Researcher: The target is a bacterial DUF5615 domain-containing protein: MALLYTNENFPQPAVLELRRLGHDVLTTHGAGNSNASISDLEVVQFAHAQNRVVVTLNRRDFIKIHRSGVPHSGIVVCTVDADYIALAARVDGALADRDLSGELVRVSRGSSRPSSAPNAVGVVSSD

The starting minibinder is: DEDLEEFKEDLEYAARIYFELLRKGKLTEVEYEFFSRYFRDQRRRYGDLFLERYREVLRRLRAQ

Every structure and binding outcome here is computed rather than measured.

The binder's D1 forms a salt bridge with the target's R60. True or false: D1N would boost predicted affinity.

Modeller: False; it falls sharply, and no reliable binding pose emerges. Asparagine keeps the size but drops the charge, which probably matters beside R60.

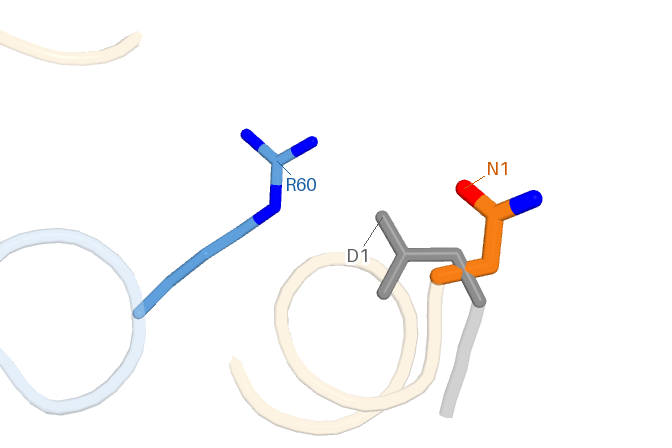
D1N near target R60, overlaid on the earlier pose, with the old side chain gray, the new orange and target residues blue. In every panel, a dashed line is a polar contact in that particular model; the text follows the consensus of the predictions, so the two can differ.

Researcher: Binder L4 only grazes target R60. Is L4K a predicted gain-of-binding variant?

Modeller: No, it loses heavily, and its placement is uncertain. Lysine may be repelled by the arginine.

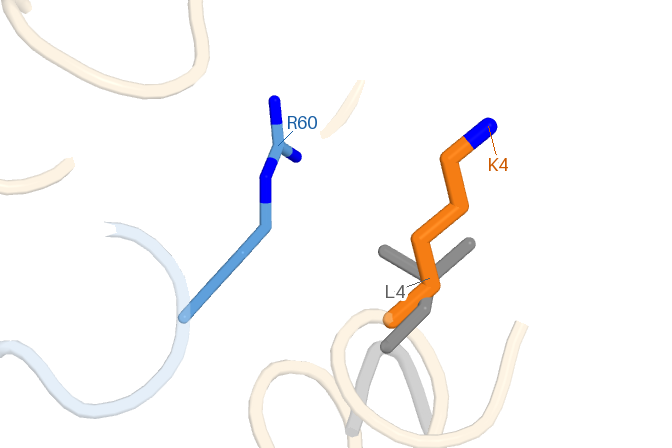
L4K with target R60.

Researcher: In the binder's second helix, Y38 rests on target L57 and V80, R45 pairs with target D40 and D61, and Y46 brushes target R60 and D61. Does Y38F+R45W+Y46R reduce predicted affinity?

Modeller: Yes, greatly, leaving no dependable pose. Losing R45's two salt bridges is a plausible cause, though the replacements can't be separated.

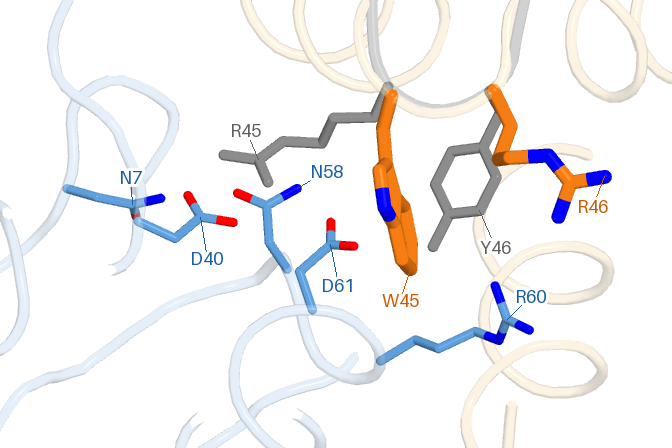
R45W and Y46R overlaid on the earlier pose, near target D40, R60 and D61.

Researcher: Binder R37 makes a salt bridge with target E8. Is R37W deleterious to modelled binding?

Modeller: Yes, severely; the binder has no clear placement. A bulky, neutral ring presumably cannot stand in for that charge pair.

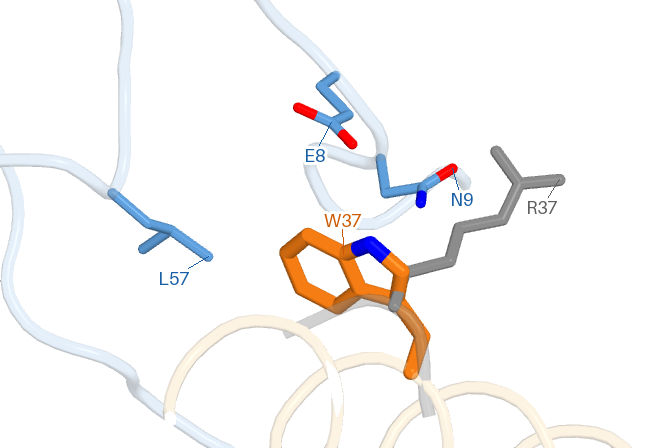
R37W with target E8, N9 and L57.

Researcher: Binder D3 pairs with target R67 and R106, while D10 pairs with target R109 and hydrogen-bonds to V80's backbone. Is D3E+D10S+Y38H, which also alters the ring against L57, predicted to bind less well than the incumbent?

Modeller: Yes, much less well, with no trustworthy pose. Serine's shorter reach and missing charge may contribute.

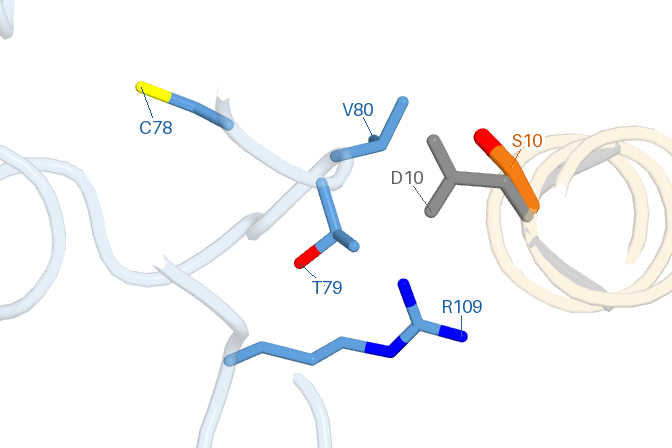
D10S overlaid on the earlier pose, near target T79, V80 and R109.

Researcher: True or false: D1Q, at the binder's salt bridge with R60, would raise predicted affinity.

Modeller: False; it goes down, and the pose is unresolved. Like asparagine, glutamine lacks the negative charge.

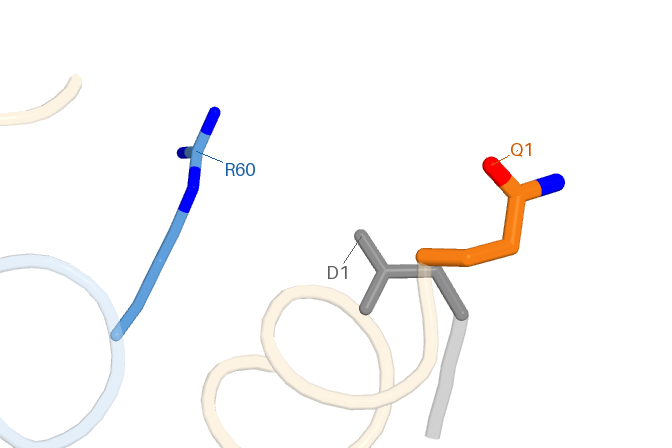
D1Q with target R60.

Researcher: Binder Y13 lies against target V80, D81 and R109 and hydrogen-bonds to A82's backbone. Binder F34 covers target P11 and L57, and L4 skims R60. Should L4I+Y13A+F34K be expected to gain binding?

Modeller: No, it loses a great deal and finds no convincing pose. Removing two aromatic rings likely strips away much of the nonpolar packing.

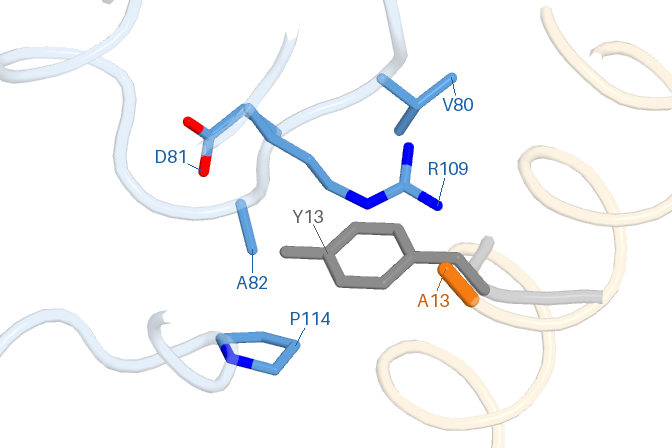
Y13A overlaid on the earlier pose, near target V80, D81, A82 and R109.

Researcher: Does D1K, at that same R60 partner, reduce computed affinity?

Modeller: Yes, steeply, again without a reliable pose. All three replacements remove the acid, suggesting the starting design depends on it.

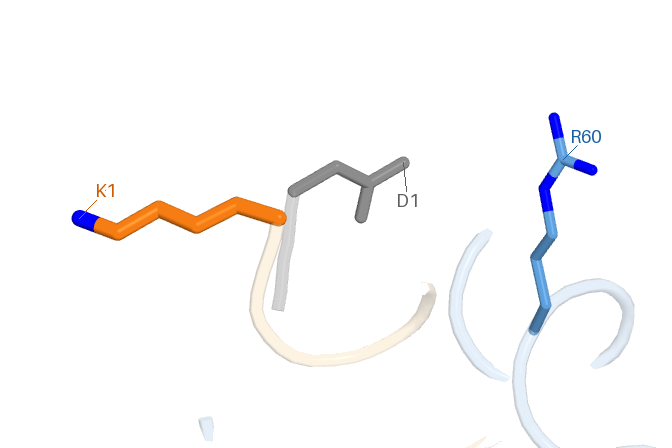
D1K with target R60.

Researcher: Binder E6 pairs with target R59, touches T79 and hydrogen-bonds to S108; binder E9 just reaches target R109. Is D1Q+E6D+E9Y deleterious in the predictions?

Modeller: Yes, strongly, and its placement is unclear. D1Q already hurts alone; a shorter acid at 6 and a lost one at 9 may add to that.

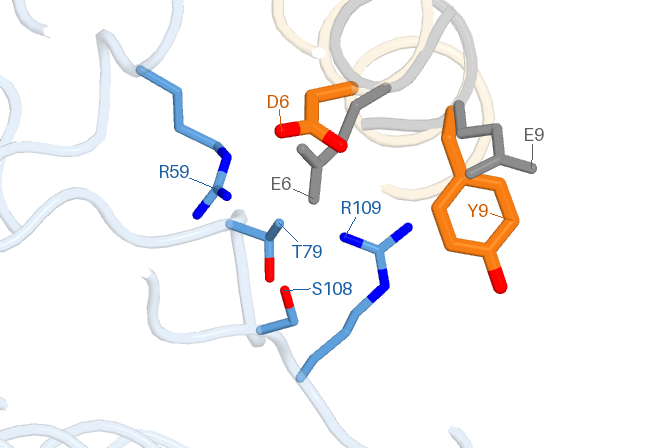
E6D and E9Y overlaid on the earlier pose, near target R59, S108 and R109.

Researcher: Binder I17 sits against target A82. Is E6V+E9P+I17V, which also changes those two glutamates, modelled to bind less well than the incumbent?

Modeller: Yes, less well, with no settled pose. Valine cannot pair with R59, and proline may disrupt the first helix.

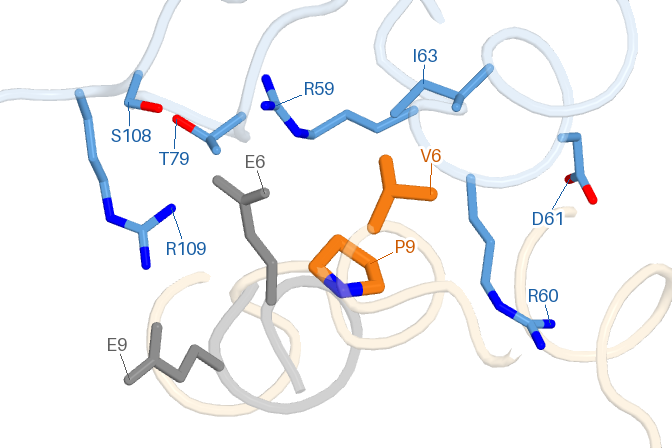
E6V and E9P overlaid on the earlier pose, near target R59, T79 and R109.

Researcher: Binder F35, in the second helix, has no lasting contact with the target. True or false: F35Y would boost predicted affinity.

Modeller: True, it rises substantially, and this becomes the incumbent. Y35 lightly touches target A82 and Y84, and binder L4 now leans on R60. The hydroxyl may suit this edge of the interface, but such light contacts don't explain so large a gain.

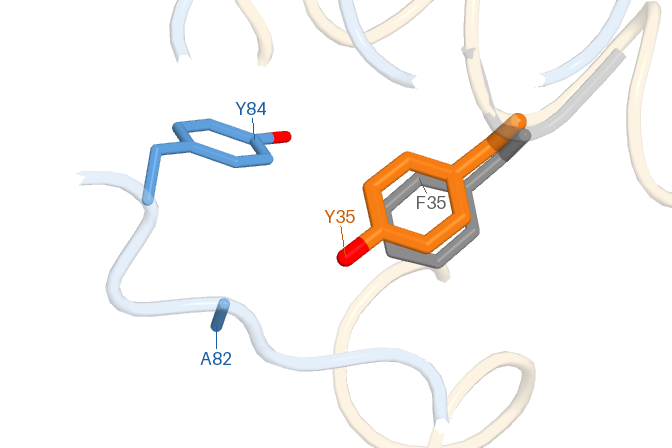
F35Y with target A82 and Y84.

Researcher: Binder D41 hydrogen-bonds to target N9 and N58 but sits near E8's like charge. Binder R44 pairs with E8, and E2 has no steady partner. Is E2Q+D41L+R44Y a predicted gain-of-binding variant?

Modeller: No, it loses badly. L41 merely brushes E8 and N9, Q2 and Y44 make no lasting contact, and binder D1, D3 and L4 lose contacts with R60. This polar patch probably needs hydrogen-bonding and charged partners.

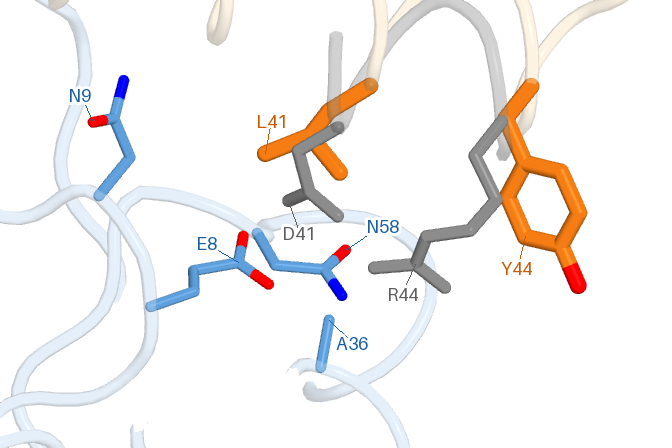
D41L and R44Y with target E8, N9 and N58.

Researcher: Binder D3 and L4 both rest on R60, D3 also pairs with R67, and Y38 lies on L57 and V80. Does D3A+L4K+Y38F reduce predicted affinity?

Modeller: Yes, markedly. F38 keeps its packing and A3 still touches R60, but K4 has no steady contact, and the salt bridges from positions 1 and 3 disappear. That points toward the first helix, consistent with L4K alone.

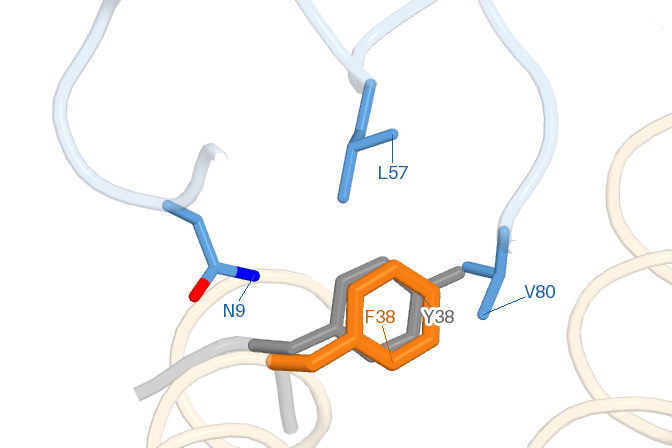
Y38F with target N9, L57 and V80.

Researcher: Is D3F+D41S+D48E deleterious to modelled binding? It changes the binder's R67 partner, the acid near E8, and a third-helix residue without steady target contact.

Modeller: No, it is advantageous and becomes the incumbent. F3 spreads across target R60, I63 and K64, S41 keeps the hydrogen bond to N9, and E48 stays out of contact. Binder E2 takes over R67, although D1's salt bridge and some packing by L4 and Y38 go. Both the ring's broader packing and relief of repulsion with E8 could help.

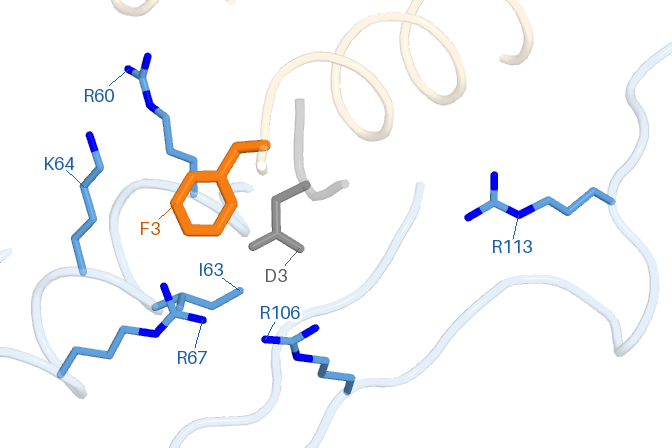
D3F with target R60, I63, K64 and R67.

Researcher: Binder D10 still holds T79, V80 and R109. Y35 skims V80, A82 and Y84, and R37 now only grazes target E8, N9 and H29. Is D10S+Y35A+R37E predicted to bind less well than the incumbent?

Modeller: Yes, far less well, with no credible pose. It removes R109's partner and the beneficial tyrosine and puts an acid near E8; any of these could be responsible.

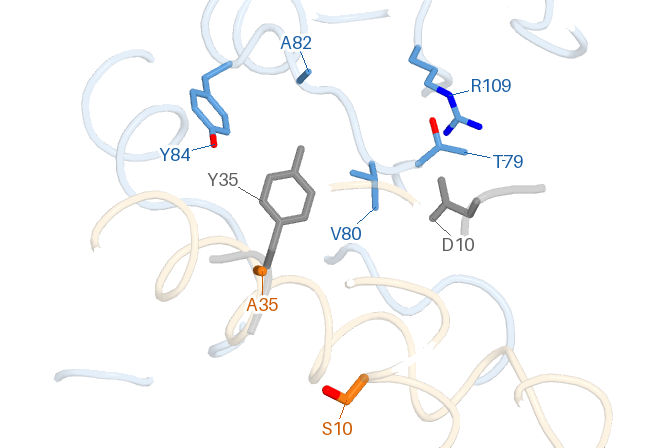
D10S and Y35A overlaid on the earlier pose, near target V80, Y84 and R109.

Researcher: Binder E9 brushes R109, V30 sits on target P13, and S41 hydrogen-bonds to target N9. True or false: E9D+V30T+S41N would boost computed affinity.

Modeller: False; it declines. D9 gains a backbone hydrogen bond with R109, but T30 leaves P13 and N41 only grazes N9. Polar threonine may suit the proline ring less than valine does.

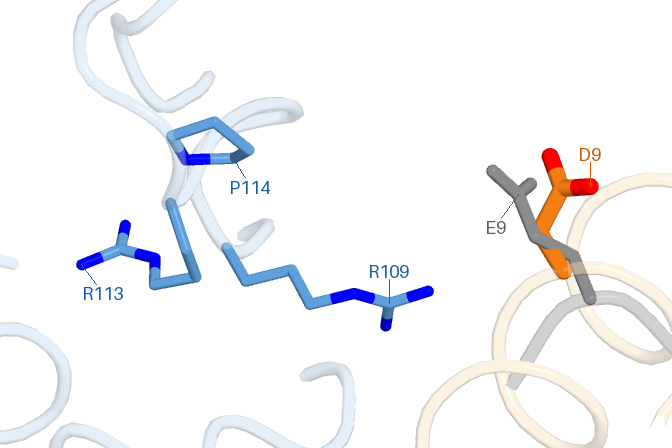
E9D with target R109, R113 and P114.

Researcher: Binder D10 and Y13 both contact V80 and R109, with Y13 also on D81 and A82, while E20 has no steady partner. Should D10E+Y13F+E20S be expected to gain binding?

Modeller: No, it loses binding. E10 keeps the salt bridge and hydrogen bond, and S20 stays out of contact. F13 loses D81 and A82, including the backbone hydrogen bond, so the missing hydroxyl is a likely culprit.

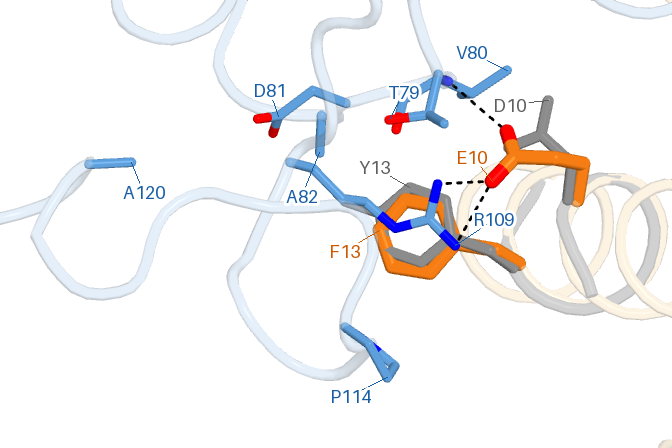
Y13F and D10E with target V80, D81, A82 and R109.

Researcher: Binder E12 and Y54 make no lasting target contact, while D10 engages T79, V80 and R109. Does D10E+E12D+Y54F reduce predicted affinity?

Modeller: No, affinity seems to increase, and all three are kept. E10 retains its polar links, binder E6 gains packing on R59, and Y38 returns to L57. D12 and F54 remain off the interface. The longer acid may adjust the fit, but no replacement can be credited alone.

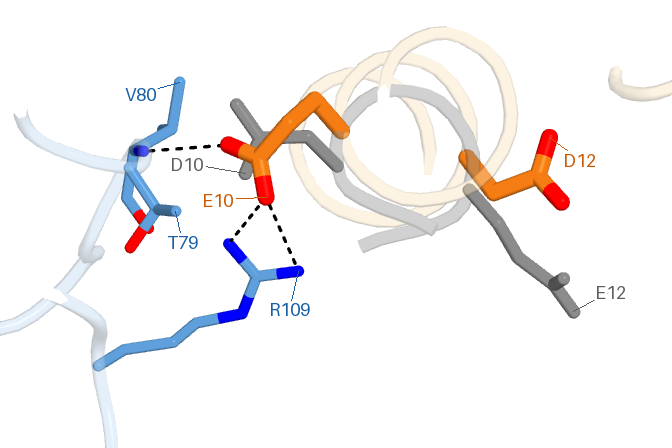
D10E and E12D with target T79, V80 and R109.

Researcher: Which design is best overall?

Modeller: That last one, with a confidently modelled interface and far better predicted binding than the start. It carries D3F+D10E+E12D+F35Y+D41S+D48E+Y54F: DEFLEEFKEELDYAARIYFELLRKGKLTEVEYEFYSRYFRSQRRRYGELFLERFREVLRRLRAQ

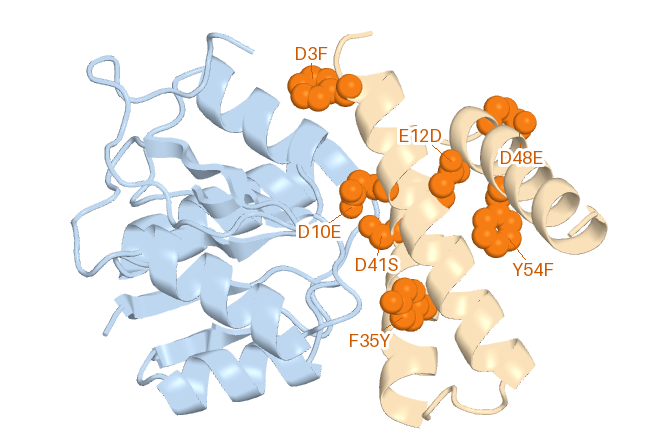
The final complex, with the target pale blue, the binder pale orange and side chains that differ from the start as orange spheres.

Researcher: What does this target want from a binder?

Modeller: The predictions favor acids at binder positions 2, 6 and 10, facing target R67, R59 and R109, and arginines at 44 and 45, facing target E8, D40 and D61. Beside those, they favor R37 and a small hydrogen-bonding serine at 41, near target E8 and N9.

The favored packing comes from binder F3 on target R60, I63 and K64, V30 on P13, and F34 and Y38 on L57 and V80. Tyrosine is preferred at 35 and apparently at 13, where it reaches A82's backbone.

They disfavor lysine near R60, tryptophan at 37 and, at least in the starting design, removing the acid at position 1. Combinations that strip the rings from 13 and 34 or the charges from 10, 44 or 45 also fare poorly, though individual blame is less certain.